Researcher: The target is Protein ninG: MKCKYCKTDFVKVAPKQRVCTSSECLKRFSDEVKEKEWKAKKKILKKELQTVSDLTKISQKYCNDFIRLRDKDKECISCDNKLKGKFDAGHYFESSRYPSVRFDESNIHGQCVNCNKHRHGNLLEYQIGIEKRVGGVELFELHRKAHEKRTYTKQELRDITEYYKKKIKNFKKNLQN

The starting minibinder is: QEKLEEALKKIAEFLRNYLRALKKAKKRRDDDDDDDDDDYNRRIPSPEAMLRLFARYLQEVLQ

Predicted structure:
Amino acid sequence: MKCKYCKTDFVKVAPKQRVCTSSECLKRFSDEVKEKEWKAKKKILKKELQTVSDLTKISQKYCNDFIRLRDKDKECISCDNKLKGKFDAGHYFESSRYPSVRFDESNIHGQCVNCNKHRHGNLLEYQIGIEKRVGGVELFELHRKAHEKRTYTKQELRDITEYYKKKIKNFKKNLQN
Amino acid sequence: QEKLEEALKKIAEFLRNYLRALKKAKKRRDDDDDDDDDDYNRRIPSPEAMLRLFARYLQEVLQ
Repeated sequence: MKCKYCKTDFVKVAPKQRVCTSSECLKRFSDEVKEKEWKAKKKILKKELQTVSDLTKISQKYCNDFIRLRDKDKECISCDNKLKGKFDAGHYFESSRYPSVRFDESNIHGQCVNCNKHRHGNLLEYQIGIEKRVGGVELFELHRKAHEKRTYTKQELRDITEYYKKKIKNFKKNLQN
Repeated sequence: QEKLEEALKKIAEFLRNYLRALKKAKKRRDDDDDDDDDDYNRRIPSPEAMLRLFARYLQEVLQ
């Protein structure tokens, strides 16, 4: 079998041995193992140092990505014009002020950039648009839930991120059928 | 009968929370200059929007 580093033929003494027993090649192997271990520890530490704010941005990104995928063939929630090119995942209740509905999918709909920019002018139209898509009971519950207190743990936000990654993958799979 | 009573209780709770939100908005506006952003960020329904919200809710609950 050929050594990973010097390419010299050698006889294995262990099942997964890929390095000959020369001192130079063993040192290279030891250094590579230490580098891999350090990179692994660094990755774990970086994950532990992520703030709730960092994780919230990540989870919101994936949630918004799913909403844009869900709504790409629909009209703008507020003005009924067809969505073309880039459009926003518009929030009926703004996520920073209303964390309880940040990930409520009835709160987030495809919206043209102009309508999202001029939110106050389209508030009633947005409400009517939601009513048409989800009905009056769910819309009422959305308004009630919006005023509840909610805080997220880091693990909850990681779980939400994975949930939306899977949901996006499954949605794209169903579109290809 | 029980559906109507439950729906009216939820509307009453919503109205209590709505009045509480209006009080907070007035207090913040009176305190300093940065309260201009609070009104459009609160998503407090106008009277027209609120009446529509209740009517559609009741209509669906009671059918």

Every structure and binding change discussed here is a computational prediction, not an observation.

The first design changes the binder by p.Phe54Glu, p.Tyr57Phe and p.Glu60Lys, all in helix 3. Both original rings rest on target Phe140, Tyr57 also meets target Val137, and Glu60 hydrogen-bonds to the target backbone at Gly136 and Val137. Is the binder predicted to become less sticky?

Modeller: Yes, less sticky, so the starting design remains the baseline. No reliable binding pose emerges, but a carboxylate probably suits the nonpolar face of target Phe140 poorly.

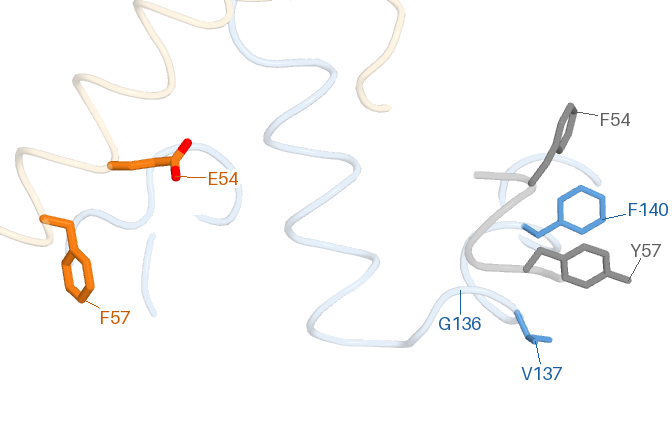
Binder p.Tyr57Phe and p.Phe54Glu are overlaid on the baseline pose, with old side chains gray, new ones orange, and target Gly136, Val137 and Phe140 blue. Throughout, dashed lines are the polar contacts of just the one model drawn; the discussion ignores those that don't recur across predictions.

Researcher: Binder Tyr18, in helix 1, has no lasting target contact, and Asp39, in helix 2, only grazes target His120. Is p.Tyr18Ser with p.Asp39Glu likely to harm binding?

Modeller: Yes, it is predicted to be very harmful. The contacts don't explain this, though losing a large ring might loosen the binder's own fold.

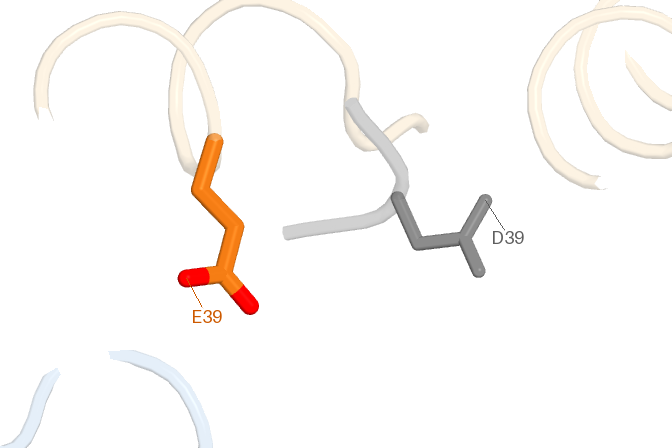
Binder p.Asp39Glu is overlaid on the baseline pose, with no target residue near enough to draw.

Researcher: In binder helix 1, Ile11 and Phe14 lie against target Phe140, and Phe14 also reaches target His143. How would p.Ile11Met with p.Phe14Gly change the interaction?

Modeller: It would greatly weaken it, by prediction, leaving the new contacts uncertain. Glycine offers no side chain and tends to destabilize helices, a plausible cause, although the methionine may contribute.

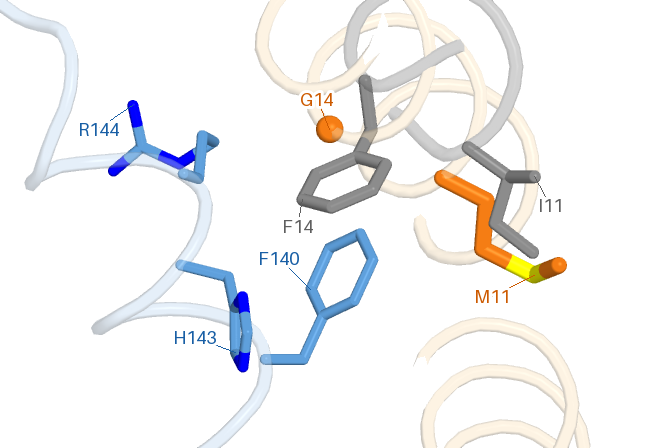
Binder p.Phe14Gly and p.Ile11Met appear with target Phe140, His143 and Arg144.

Researcher: Binder Ile11 touches target Phe140, while Asn41, in helix 2, brushes target Glu94, Arg97 and Tyr98. How would you describe the impact of p.Ile11Asn with p.Asn41Arg?

Modeller: Strongly negative, most likely, with no dependable pose predicted. Asparagine may be too polar for that ring, and arginine could repel target Arg97.

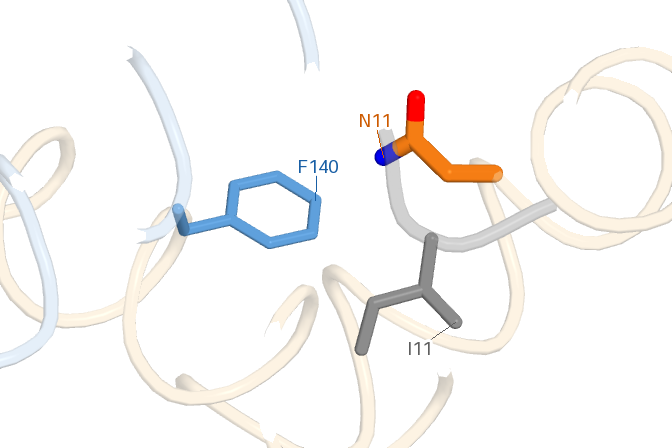
Binder p.Ile11Asn is overlaid on the baseline pose beside target Phe140.

Researcher: Binder Arg43, in helix 2, hydrogen-bonds to the backbone of target Tyr92 and lies against Tyr92, Phe93 and Leu123. Binder Arg56, in helix 3, forms a salt bridge with target Glu131. Does p.Arg43Lys with p.Arg56His enhance predicted affinity over the baseline?

Modeller: No, it is sharply diminished, and the binder's placement is unclear. Lysine keeps the charge but lacks arginine's flat guanidinium group, which may matter beside aromatic rings. The histidine's effect can't be separated out.

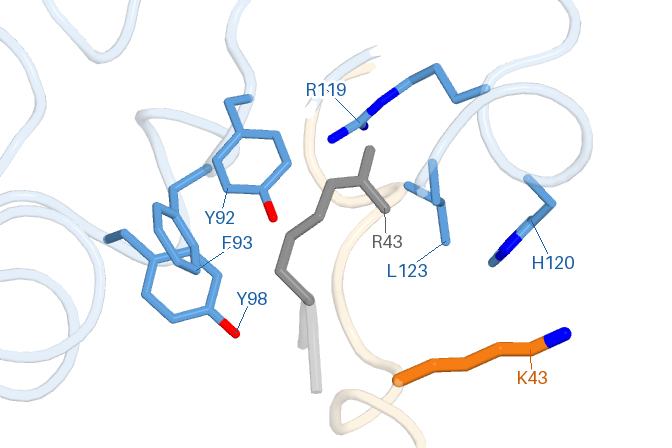
Binder p.Arg43Lys is overlaid on the baseline pose among target Tyr92, Phe93, Arg119 and Leu123.

Researcher: Binder Lys10, in helix 1, touches target Phe140 and pairs with Glu141. The binder's loop Pro45 and helix 3 Glu48 skim target His143 and Leu124, respectively. With p.Lys10Glu, p.Pro45Asp and p.Glu48Gln, does the binder become less sticky?

Modeller: Yes, far less sticky in the prediction, with no settled pose. The new glutamate could repel target Glu141, and losing proline may slacken the loop.

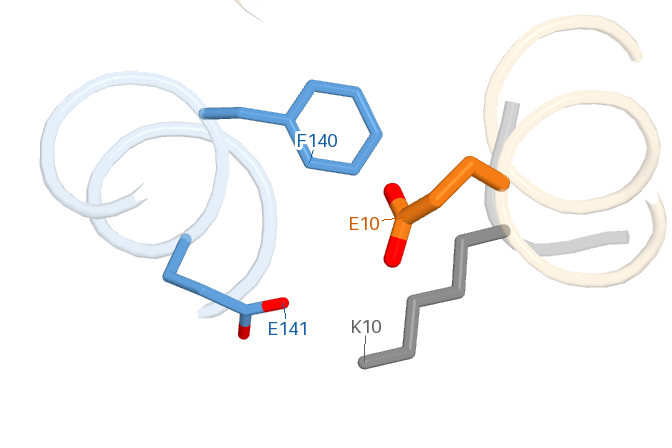
Binder p.Lys10Glu is overlaid on the baseline pose near target Phe140 and Glu141.

Researcher: Binder Lys10 and Arg56 pair with target Glu141 and Glu131, while Asp38, in helix 2, has no regular partner. Are p.Lys10Val, p.Asp38Gln and p.Arg56Thr together likely to be harmful?

Modeller: Yes, predicted binding falls. The old salt bridges cannot form, but without a trustworthy pose or separate substitutions, the loss can't be assigned to any one position.

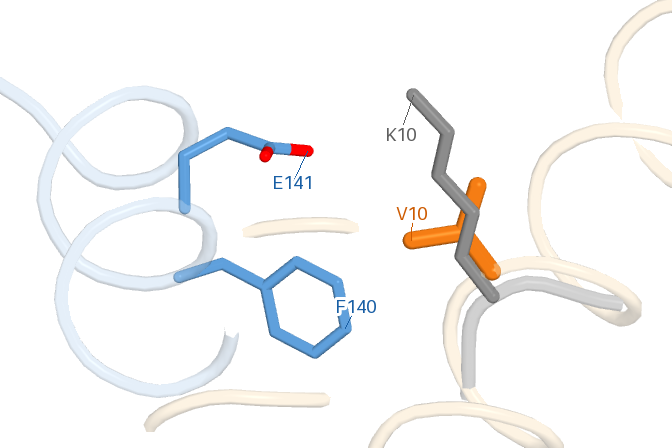
Binder p.Lys10Val is overlaid on the baseline pose beside target Phe140 and Glu141.

Researcher: Binder Arg43 holds the backbone of target Tyr92, Arg56 pairs with target Glu131, and Glu60 holds the target backbone at Gly136 and Val137. How would p.Arg43Gln, p.Arg56Lys and p.Glu60Leu change the interaction?

Modeller: They are expected to weaken it severely. The new contacts are unresolved, but leucine's side chain cannot hydrogen-bond, and glutamine may not reach as far as Arg43 does.

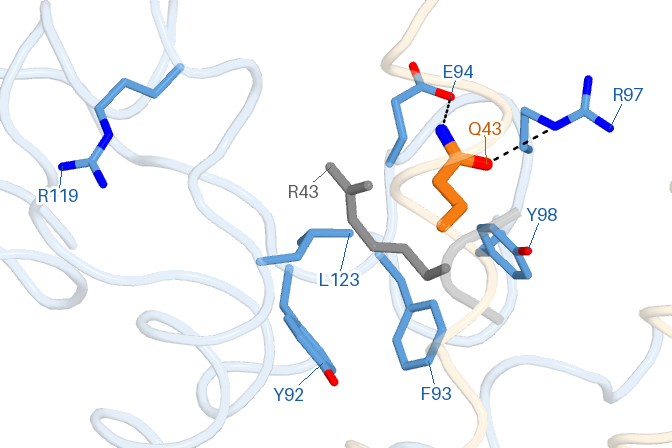
Binder p.Arg43Gln appears with target Tyr92, Phe93, Tyr98 and Leu123.

Researcher: Binder Arg52, in helix 3, leans on target Ile128 and forms a salt bridge with Glu131, whereas binder Asp38 and Asn41 make little or no contact. What is the impact of p.Asp38Lys, p.Asn41Leu and p.Arg52Leu?

Modeller: Very negative, by prediction, and no clear pose results. Leucine at 52 could offer nonpolar packing but no charge pairing, which may be part of the cost.

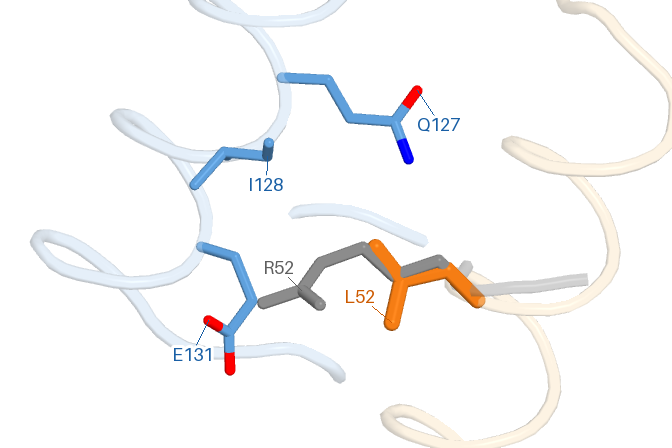
Binder p.Arg52Leu appears with target Gln127, Ile128 and Glu131.

Researcher: Binder Leu53, in helix 3, nestles among target Leu139, Phe140 and His143. Binder Glu60 holds the target backbone, and Arg28, in helix 1, has no stable contact. Do p.Arg28Tyr, p.Leu53Arg and p.Glu60Asn enhance affinity?

Modeller: No, computed affinity is much diminished, with the pose in doubt. Burying arginine in a largely hydrophobic patch is probably costly, and asparagine may miss the backbone.

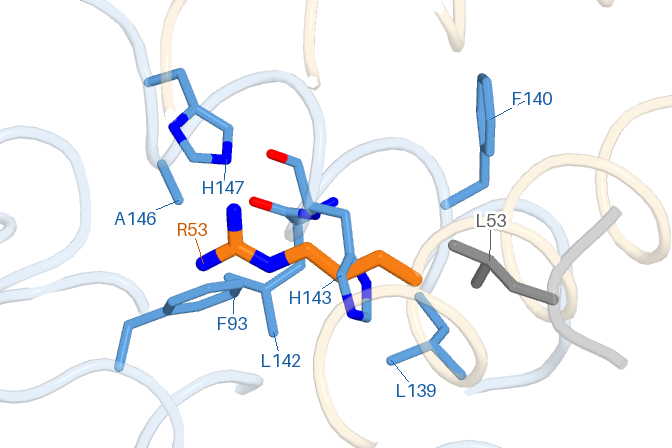
Binder p.Leu53Arg is overlaid on the baseline pose among target Leu139, Phe140 and His143.

Researcher: Binder Phe14 covers target Phe140 and His143, Arg43 sits by target Tyr92, and the backbone of Ala49, in helix 3, hydrogen-bonds to target Gln127. With p.Phe14Glu, p.Arg43Leu and p.Ala49Ser, is the binder less sticky?

Modeller: Yes, it is modelled as much less sticky and can't be placed reliably. Putting charge against target Phe140 and losing the hydrogen bond to Tyr92 are both plausible causes.

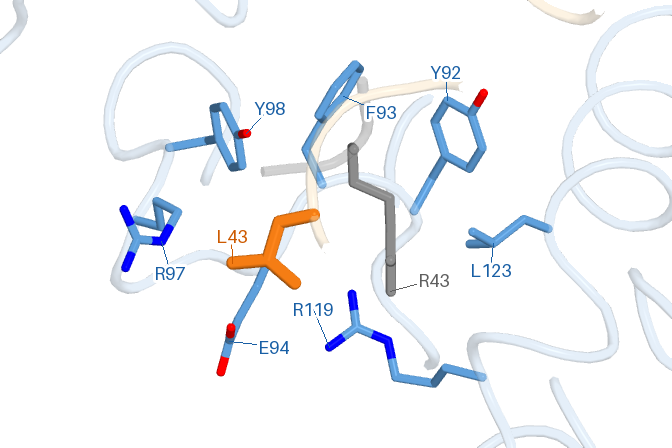
Binder p.Arg43Leu is overlaid on the baseline pose near target Tyr92, Phe93 and Leu123.

Researcher: Binder Arg43, Leu53 and Arg56 engage the target around Tyr92, Phe140 and Glu131, respectively. Is combining p.Arg43Phe, p.Leu53Ile and p.Arg56Gln likely to harm binding?

Modeller: Yes, the predicted harm is large, and the geometry is uncertain. Phenylalanine cannot donate arginine's hydrogen bond, and isoleucine branches closer to the backbone than leucine, so it may fit differently.

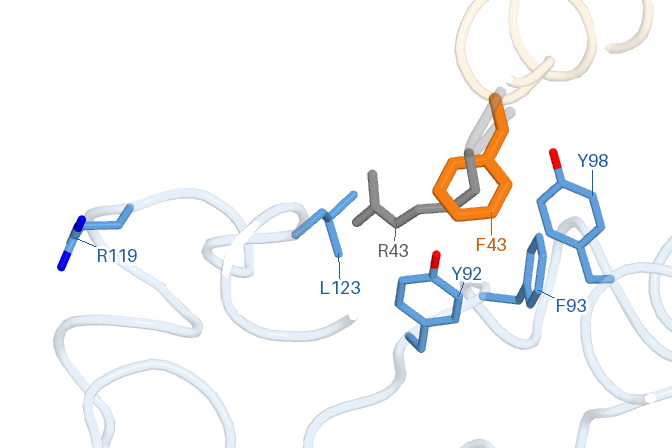
Binder p.Arg43Phe appears with target Tyr92, Phe93, Arg119 and Leu123.

Researcher: Binder Ile11 and Leu53 both touch target Phe140, and Arg43 lies along target Tyr92 and Phe93. How would p.Ile11Val, p.Arg43Ala and p.Leu53Trp change the interaction?

Modeller: They would weaken it greatly, according to the prediction, which offers no firm pose. Valine and alanine may leave gaps, while tryptophan may crowd a space that suits leucine.

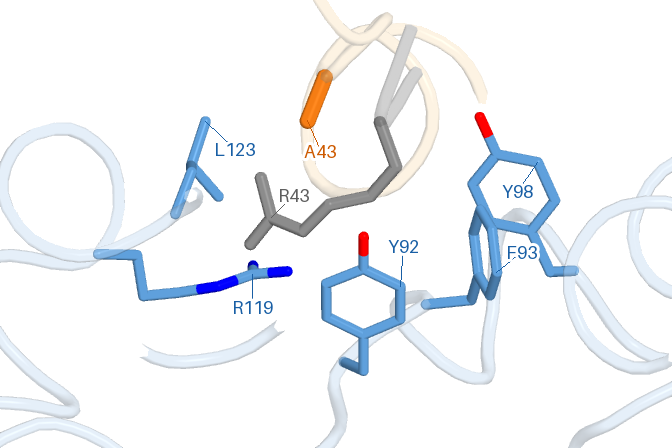
Binder p.Arg43Ala is overlaid on the baseline pose beside target Tyr92, Phe93 and Leu123.

Researcher: Binder Tyr57 rests on target Val137 and Phe140, next to binder Glu60 and its hydrogen bonds to the target backbone. How would you describe the impact of p.Tyr57Trp with p.Glu60Asp?

Modeller: Strongly negative in the model, with no credible pose. Both substitutions keep their chemical class, which suggests size matters: the ring may be too bulky, the acid too short, or both.

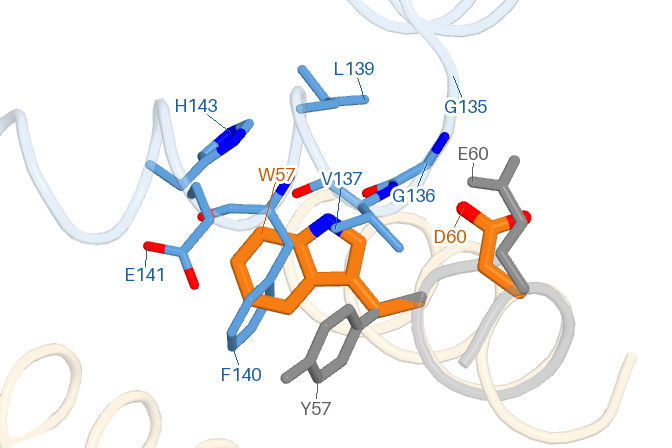
Binder p.Glu60Asp and p.Tyr57Trp are overlaid on the baseline pose near target Gly136, Val137 and Phe140.

Researcher: Binder Asn17, in helix 1, and Ala55, in helix 3, lack persistent contacts, while Arg56 pairs with target Glu131. Do p.Asn17Ala, p.Ala55Ser and p.Arg56Thr enhance affinity over the baseline?

Modeller: Yes, predicted affinity is enhanced, and all three enter the new baseline. Binder Thr56 touches and hydrogen-bonds to target Glu131, and binder Phe14 now also reaches target Arg144 and His147. Binder Ala17 and Ser55 make no regular contact, though alanine may stabilize helix 1. The same threonine appears in an earlier design predicted to be weaker, so the accompanying substitutions evidently matter.

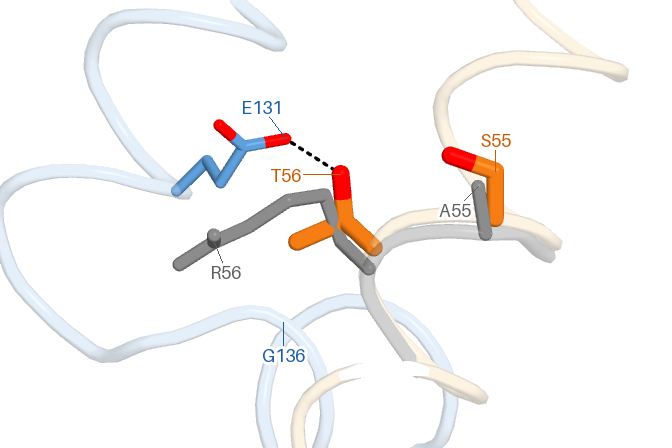
Binder p.Arg56Thr and p.Ala55Ser appear with target Glu131 and Gly136.

Researcher: In this baseline, binder Phe14 touches target Phe140, His143, Arg144 and His147, and binder Asn41 meets target Arg97 through packing and a backbone hydrogen bond. With p.Phe14Leu and p.Asn41Asp, does the binder become less sticky?

Modeller: No, it is predicted to become far stickier, and both substitutions join the baseline. Binder Leu14 keeps target Phe140, His143 and Arg144, while binder Asp41 has no lasting contact. Elsewhere in the binder, Arg43 gains a hydrogen bond to the backbone of target His91, Arg42 is no longer close to the like charge of target Arg97, and Glu60 loses contact with target Gly135. A better-fitting leucine or reduced repulsion could explain the gain, but neither substitution is tested alone.

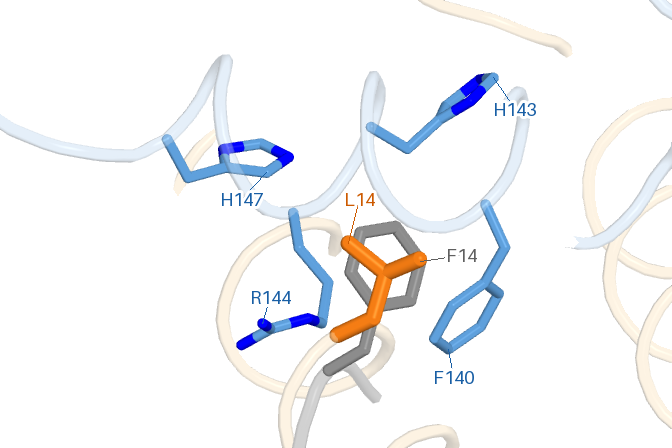
Binder p.Phe14Leu appears with target Phe140, His143, Arg144 and His147.

Researcher: Binder Leu14 lies on target Phe140, His143 and Arg144, while the binder's helix 1 Lys23 and loop Asp33 have no regular target partners. Are p.Leu14Val, p.Lys23Ala and p.Asp33Gly likely to be harmful?

Modeller: No, they are predicted to be about neutral, so the baseline stays. Binder Val14 keeps target Phe140 and Arg144 but loses His143, and binder Arg43 is no longer near target Arg119. A smaller hydrophobic residue seems adequate here.

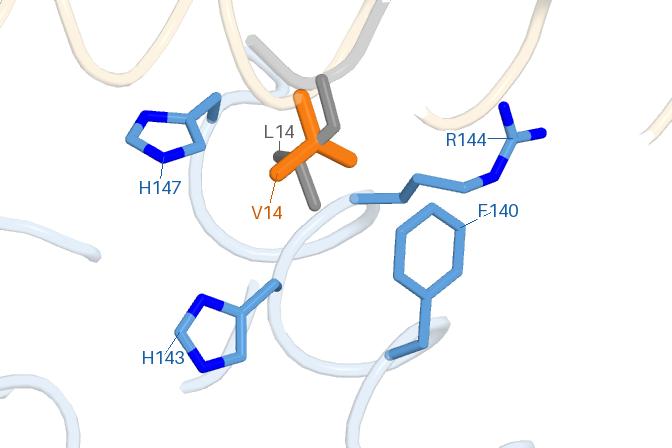
Binder p.Leu14Val appears with target Phe140, His143, Arg144 and His147.

Researcher: Binder Tyr18 now grazes target His147, and binder Asp39 has no consistent contact. How would p.Tyr18Ser with p.Asp39Glu change the interaction on this baseline?

Modeller: They would again sharply weaken predicted binding, leaving no reliable pose. Such slight contact doesn't account for that, so one of these residues may support the binder's own structure.

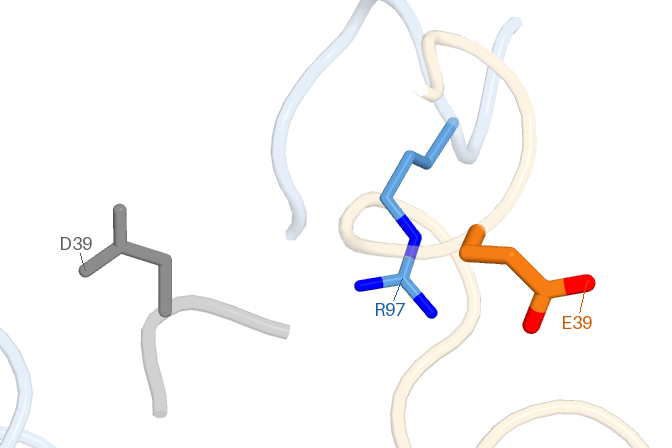
Binder p.Asp39Glu is overlaid on the baseline pose near target Arg97.

Researcher: Binder Lys10 now just rests on target Phe140, and binder Leu14 touches target Phe140, His143 and Arg144. Does p.Lys10Ala with p.Leu14Val enhance affinity?

Modeller: No, computed affinity is comparable, and neither is kept. Binder Ala10 still touches target Phe140, and Val14 again gives up target His143. Binder Arg43 gains a hydrogen bond to the backbone of target His120 and no longer sits close to Arg119. Position 10 apparently doesn't need a positive charge in this setting.

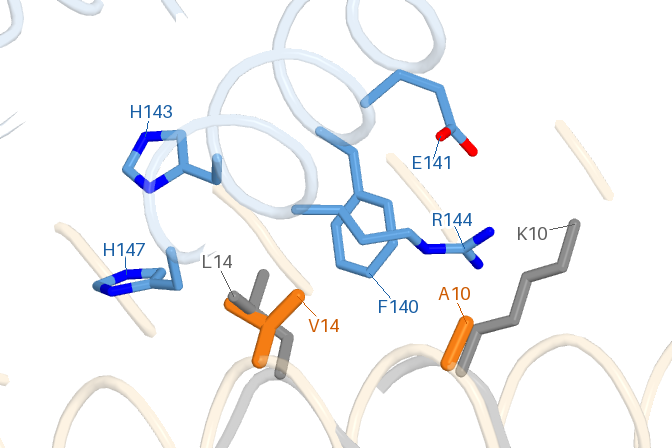
Binder p.Leu14Val and p.Lys10Ala appear with target Phe140, Glu141, His143 and Arg144.

Researcher: Which design is best overall?

Modeller: The one carrying p.Phe14Leu, p.Asn17Ala, p.Asn41Asp, p.Ala55Ser and p.Arg56Thr, which has a confidently modelled interface and is predicted to bind far better than the start. Its sequence is: QEKLEEALKKIAELLRAYLRALKKAKKRRDDDDDDDDDDYDRRIPSPEAMLRLFSTYLQEVLQ

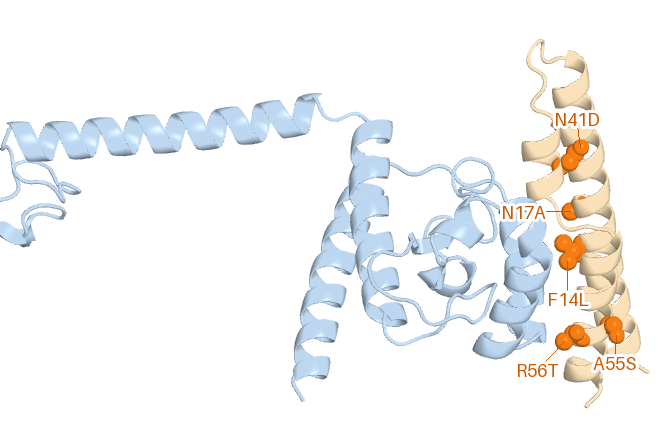
The whole final complex shows the target in pale blue and the binder in pale orange, with side chains that differ from the start as orange spheres.

Researcher: What does this target want from a binder?

Modeller: The predictions favor a hydrophobic cluster around target Phe140, supplied by binder Ile11, Leu14, Leu53, Phe54 and Tyr57. Leucine or valine serves at 14, and lysine or alanine at nearby 10.

They also favor polar anchors around that cluster. Binder Arg43 reaches the target backbone at His91 and Tyr92, binder Glu60 does so at Gly136 and Val137, and the backbone of binder Ala49 meets target Gln127. Target Glu131 takes a salt bridge from binder Arg52 and a hydrogen bond from Thr56.

The predictions argue against putting charge, polar groups or glycine into the cluster's core, enlarging its residues to tryptophan, or replacing binder Arg43, Arg52 or Glu60. They also disfavor p.Tyr18Ser with p.Asp39Glu, although those positions hardly meet the target. Every design combines substitutions, so each preference for a single position remains an inference.